# Shaping a minibinder against PTS fructose transporter subunit IIA

A phenylalanine supplies the only aromatic ring at this site on PTS fructose transporter subunit IIA, from Eubacteriales. The rest of the site mixes leucines, a methionine and other nonpolar residues with glutamates and small polar side chains. An 87-residue minibinder meets this surface with its second and third helices.

Target sequence: MVRYIFASHYRMADGLKETVEFLTSVNENVYAISAYVTENYNIEEEIKKVFDKFSKEDKVVVMTDVLAGSVNQKFIPYVNENIFLITGINAPLAMELVLLPEECINKEQLSNSVKLARETIQFVNEISSDANEEDE

Starting binder sequence: GIERAVARAKKKVEALLKEFPNDLVLTKYLRIGQEVMDELDVLFAKDRDGTATDDEKERLAFLKPKFRARRDVLPSRTERAEKVAAQ

Predicted complex (target, then binder):
């Protein structure tokens, strides 16, 4: 089974989870950790609570907001052959990852997905004349 | 309106599934969309017949904006790759 974790400083993860669920209809096994939303927030404890719901056979895709930030760093000890950690998440990548078949959730495929997702961050003013898309 | 848009979208989805059968992300997204559109058609009929329950009317009101939003957001790794290669 594949489990998806969106994790962020503050409420970005909640918003991304809701958006992805709305657009993809994938609304099982999607978890959001919106860190530091309360006084005395314990991110390590909240991460543990989420992982305690999973079995050892589960694949886990963790998608965090900023590289080397505390949220991203607290997931590093969990990484193994079945647990994948991504940072700098955006909507196109999040949608792709929840739609990928389970057998495609592996290091090689996720590396490629991240590579392609970097191309979805664009300064549209530079590319708008190249976008000859018809709206149907 | 919306019923014609659903009919046009069904044709477009069928064409895309035929054109890009090996884009697993796109095809899964499109098949989910077929389920949304099929449910919309059932609810449209019930609304026209006056047989829609309050819950079905609420479901219809939820699915219309979902259908519209999904049309605007199309995940396609193949389409992106083709555009990049053409530049």

All structures and outcomes here are computed predictions, plausible but untested by experiment. Each variant is made from the running best, initially the starting binder, and compared with it. Changes are always to the binder.

## The contacts around target Thr24, Met95 and Phe22

What happens with Ile32Thr/Phe62Tyr? Binder Ile32, on helix 2, rests against target Thr24, and Phe62, on helix 3, against target Phe22. Predicted affinity stays about level, and neither change is kept. The pose shifts: Thr32 only grazes target Thr24 and Ser25, Tyr62 still meets Phe22, and binder Tyr29 now reaches Thr24, perhaps making up for the smaller residue at 32.

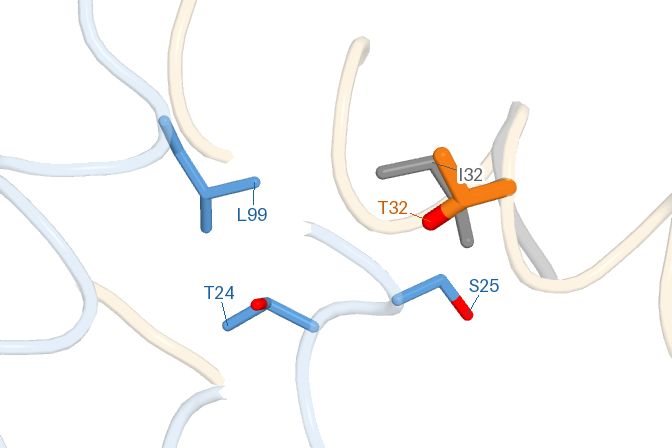
Ile32Thr beside target Thr24, Ser25 and Leu99, with the old side chain gray, the new one orange and target residues blue. These views use one predicted model apiece and draw its polar contacts as dashes; the text counts only contacts that most of the models share.

How does Tyr29Gln/Arg77Pro fare? Tyr29 lies across target Met95 and Leu99, while Arg77, on helix 3, touches target Leu116. Predicted affinity falls sharply, and the pair is discarded. The binder has no reliable placement on the target. Losing a ring from a hydrophobic patch could be responsible, as could putting proline into a helix.

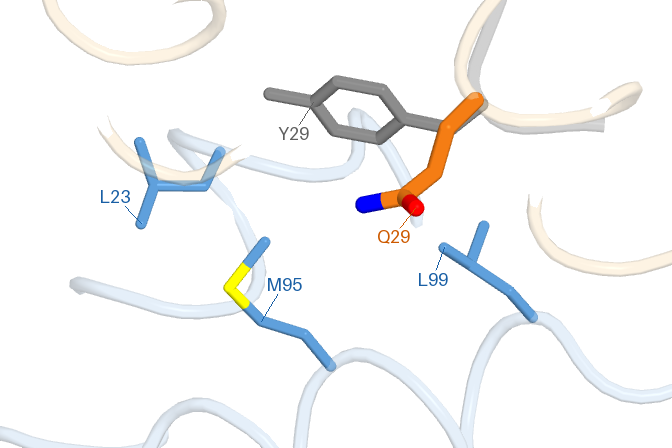
Tyr29Gln with target Leu23, Met95 and Leu99.

What does Tyr29Val/Arg71Lys do? It replaces the same tyrosine over target Met95 and Leu99, along with a helix 3 arginine that has no consistent target contact. The variant scores far below the running best, again without a dependable pose. Both such losses remove Tyr29, which suggests that its large ring matters, although neither isolates it.

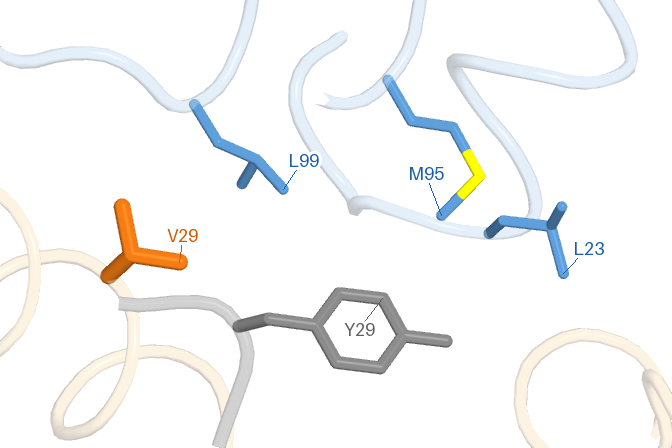
Tyr29Val, overlaid on the earlier design's pose, with target Leu23, Met95 and Leu99.

What is the effect of Phe62Tyr alone? The original ring sits against target Phe22. Predicted affinity is essentially unchanged, so the starting binder remains the running best. Tyrosine keeps the contact, though binder Ile32 leaves target Thr24. The added hydroxyl seems to offer little to this pairing of rings.

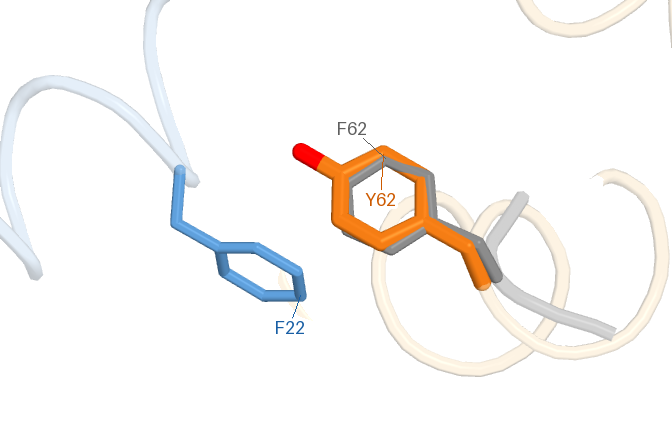
Phe62Tyr with target Phe22.

## Helix 3 along target Phe22 to Ser25

What follows from Arg70Met? Binder Arg70 leans on target Leu23 and hydrogen-bonds to its backbone. Predicted affinity rises, and this variant becomes the running best. Met70 keeps the packing without the hydrogen bond. The pose shifts, binder Lys83 gains a salt bridge to target Glu119, and binder Pro75 leaves target Met95. A flexible nonpolar chain probably suits the leucine, and the new salt bridge may contribute.

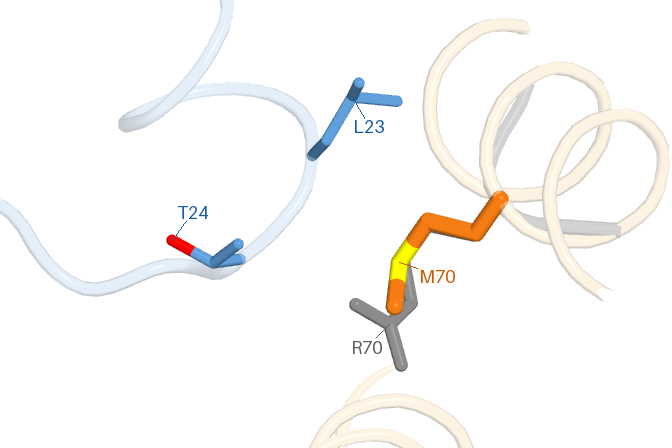
Arg70Met with target Leu23 and Thr24.

How does Met70Trp compare? The methionine lies against target Leu23. The modelled interface deteriorates, so Met70 stays. Despite its size, tryptophan makes only glancing contact with Leu23, suggesting that a broad, rigid ring cannot settle where a slender chain can.

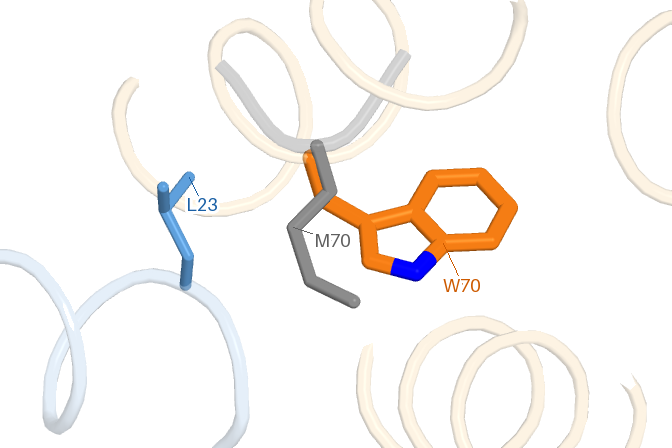
Met70Trp with target Leu23.

What comes of Lys66Leu? Binder Lys66 runs along target Phe22 and hydrogen-bonds to that residue's backbone and to target Ser25. The change is predicted to impair binding severely and is dropped. No trustworthy pose emerges. Leucine offers hydrocarbon but lacks lysine's reach and amino group, so the missing hydrogen bonds are a likely cause.

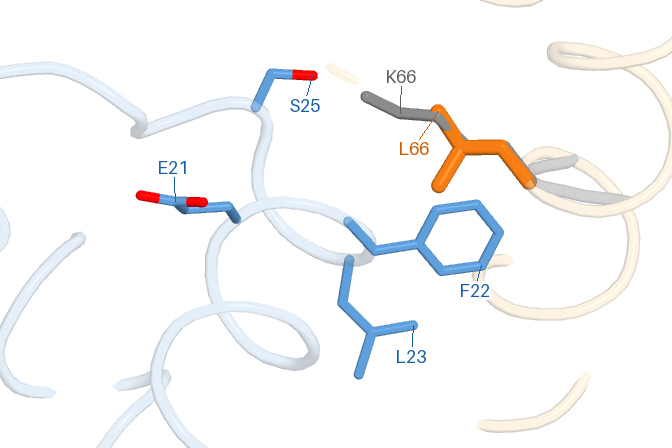
Lys66Leu, overlaid on the earlier design's pose, with target Glu21, Phe22, Leu23 and Ser25.

## Helix 2 between target Thr24 and Leu99

Where does Lys28Arg/Ile32Ser lead? Binder Lys28 contacts target Leu99, and Ile32 contacts target Thr24. Predicted affinity increases, and both changes join Met70 in the running best. Arg28 retains Leu99 and adds a hydrogen bond to the backbone of target Val98, while Ser32 bonds to the backbone of Thr24. Each plausibly satisfies an accessible backbone group, but their contributions cannot be separated.

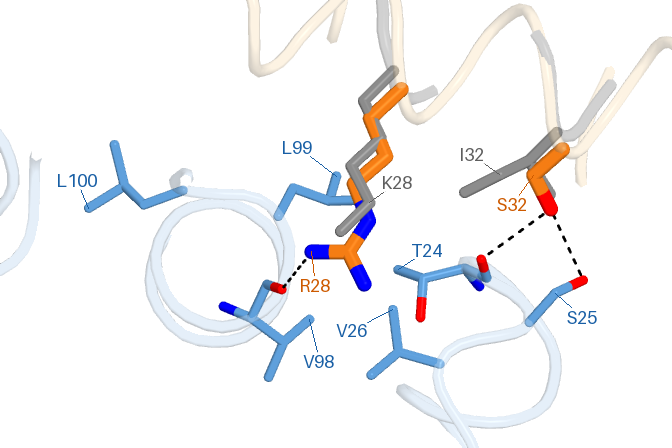
Lys28Arg/Ile32Ser with target residues including Thr24, Ser25, Val98 and Leu99.

## The length of helix 3 and neighbouring contacts

What does Pro65Trp/Gln87His bring? Pro65, in helix 3, brushes target Phe22, and the terminal Gln87 lightly touches target Asn112 and Leu116. The variant scores below the running best and is set aside. Trp65 settles against Phe22, whereas His87 has no lasting contact. Either the extra packing is unhelpful or a cost at the terminus outweighs it.

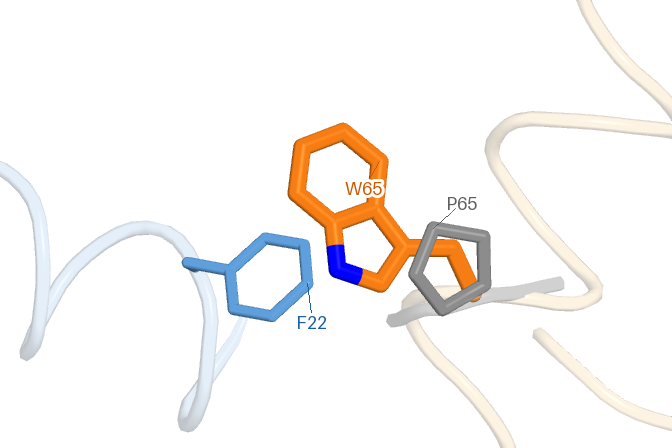
Pro65Trp with target Phe22.

How does the binder respond to Lys66Met/Val73Ala? Lys66 contacts target Phe22 and bonds to Ser25, while Val73 spans target Leu23 and Met95. Predicted affinity decreases steeply, and neither change is kept. The binder's position becomes uncertain. Methionine cannot reproduce lysine's hydrogen bond and alanine fills less space than valine, so either could contribute.

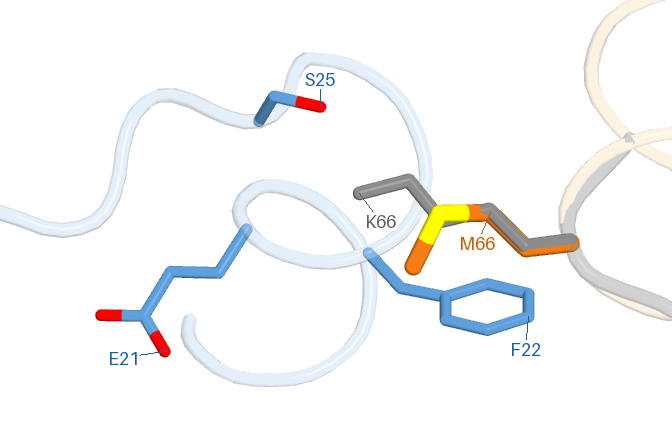
Lys66Met, overlaid on the earlier design's pose, with target Glu21, Phe22 and Ser25.

And what of Lys66Met/Lys83Asn? This replaces both the lysine beside target Phe22 and Ser25 and the one paired with target Glu119. The variant scores far below the running best, with no credible pose. Losing the salt bridge may matter, but every replacement of Lys66 has accompanied a large predicted loss, which points to its polar tip.

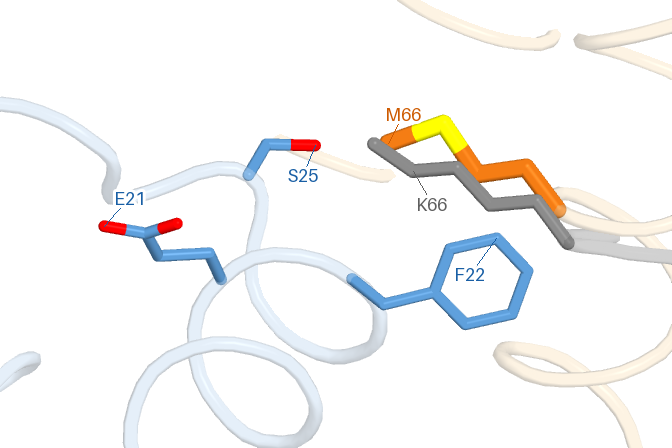
Lys66Met with target Glu21, Phe22 and Ser25.

What results from Phe62Trp/Arg77Ile? Phe62 meets target Phe22, and Arg77 now lies against target Met95. Predicted affinity holds roughly steady, leaving the running best as it is. Both new residues keep those partners, and binder Arg80 gains contact with target Glu96. The two positions seem to tolerate other nonpolar shapes, unless opposing effects cancel.

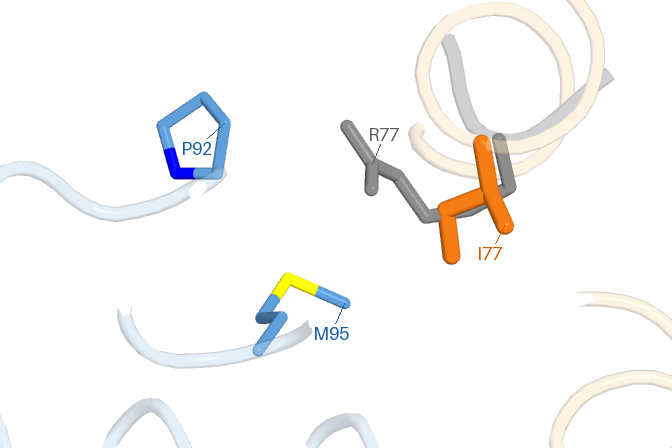
Arg77Ile with target Pro92 and Met95.

How does Leu24Pro/Arg77Met turn out? Binder Leu24, in helix 2, touches target Pro101, and Arg77 touches target Met95. The modelled interface improves, and both changes are carried forward. Pro24 and Met77 retain those contacts, binder Arg80 comes against target Glu96, and binder Gln87 hydrogen-bonds to target Asn112. Methionine may suit its nonpolar neighbour, and proline may steady the early part of helix 2, but neither is tested alone.

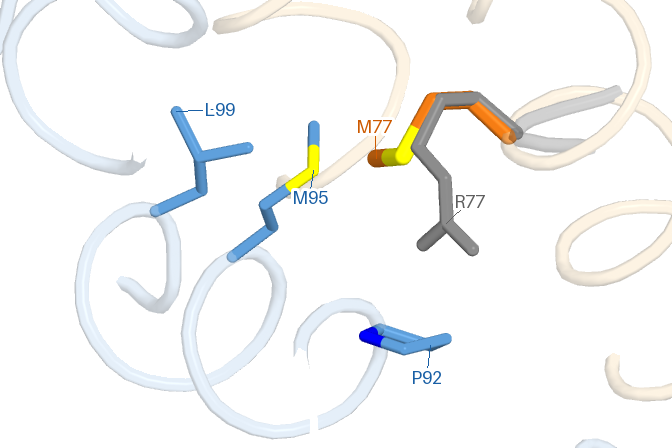
Arg77Met with target Pro92, Met95 and Leu99.

What happens with Phe62Tyr/Arg80Lys? Phe62 adjoins target Phe22, while Arg80 lies along target Glu96 and forms a salt bridge with it. Predicted affinity falls, and the pair is not adopted. All those interactions survive, but binder Met77 loses target Met95. Since Phe62Tyr was neutral in an earlier design, suspicion falls on the shorter lysine, which might hold the helix differently.

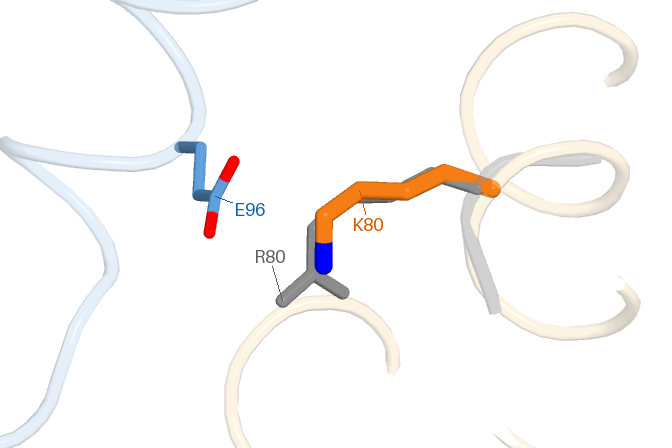
Arg80Lys with target Glu96.

## Binder position 28 beside target Val98 and Leu99

What is the effect of Arg28Trp? The arginine bonds to the backbone of target Val98 and rests on Leu99. The modelled interface deteriorates greatly, so Arg28 stays. Tryptophan retains Leu99 but loses the hydrogen bond. That loss probably matters, and the bulky ring may also fit poorly.

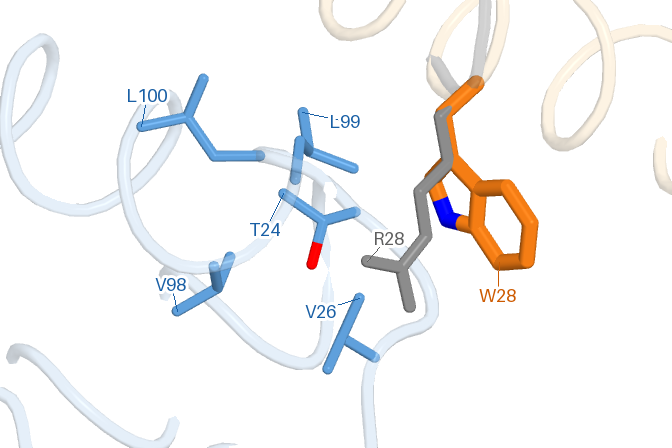
Arg28Trp with target residues including Val26, Val98 and Leu99.

How does Arg28Tyr/Lys83Thr fare? Arg28 engages target Val98 and Leu99, and Lys83 pairs with target Glu119. The combination is predicted to impair binding and is discarded. Tyr28 contacts target Val26 and Leu99, Thr83 only skims target Leu116, and binder Ala69 reaches target Phe22. The Val98 bond and the salt bridge disappear, as do hydrogen bonds from binder Ser32 to target Ser25 and binder Gln87 to target Asn112. The added packing apparently cannot repay these polar losses.

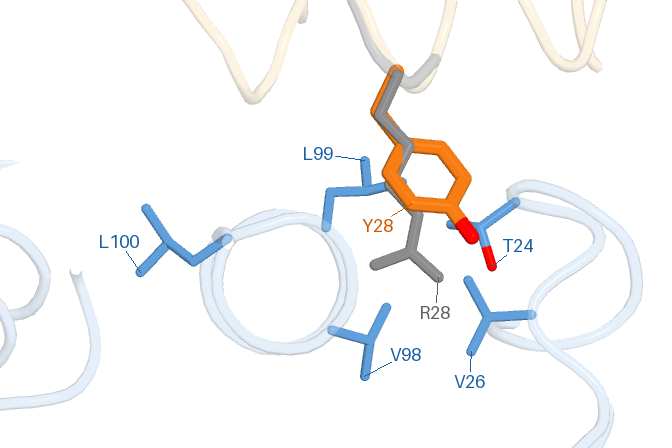
Arg28Tyr with target residues including Val26, Val98 and Leu99.

What does Arg28Pro do? It replaces the same arginine at target Val98 and Leu99. Predicted affinity decreases, and the running best stands. Pro28 touches Leu99 and binder Pro24 gains target Leu100, but the hydrogen bonds to target Val98 and Asn112 are lost. Every replacement of Arg28 forfeits the Val98 bond, a likely shared cost, though the contacts do not explain why tryptophan fares worst.

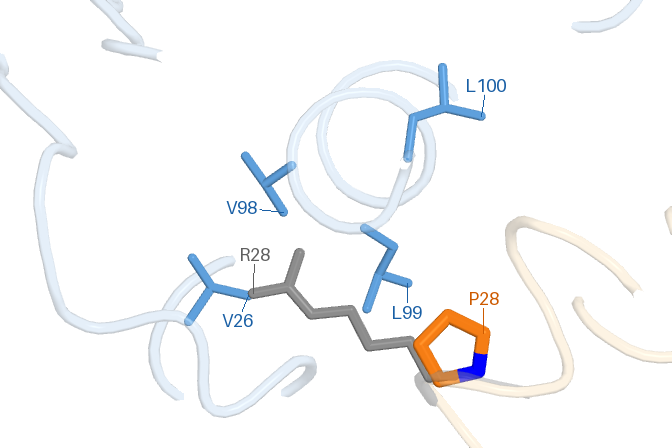
Arg28Pro with target Val26, Val98, Leu99 and Leu100.

## The whole interface

The overall best design carries Leu24Pro/Lys28Arg/Ile32Ser/Arg70Met/Arg77Met. It scores far above the starting binder, and its interface is predicted with confidence.

Final binder sequence: GIERAVARAKKKVEALLKEFPNDPVLTRYLRSGQEVMDELDVLFAKDRDGTATDDEKERLAFLKPKFRAMRDVLPSMTERAEKVAAQ

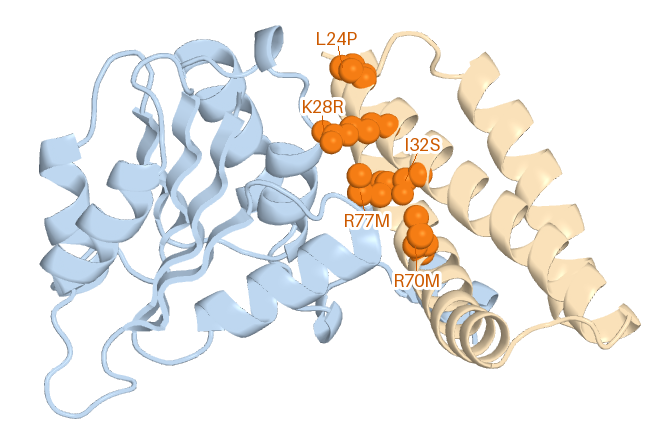
The final complex, with the target pale blue, the binder pale orange and side chains that differ from the start as orange spheres.

The predictions favor nonpolar cover for target Leu23, Met95 and Leu99, supplied by binder Val25, Tyr29, Met70, Val73 and Met77, with Pro24 against target Pro101. Position 70 does best with a flexible nonpolar chain, and position 29 probably needs its large ring. Position 62 appears to accept different aromatic residues against target Phe22.

Around this patch, they favor specific polar partners: binder Lys66 for target Ser25, Arg28 for the target's Val98 backbone, and a small hydroxyl-bearing residue at 32 for target Thr24 and Ser25. Binder Arg80 and Lys83 match target Glu96 and Glu119, although the evidence for 32, 80 and 83 comes from paired changes.

The predictions argue against nonpolar replacements for Lys66, aromatic rings or proline at 28, and tryptophan at 70. They favor keeping packing and hydrogen bonds together at 28 and 66, while at 70 they accept giving up a hydrogen bond for a slender hydrophobic chain.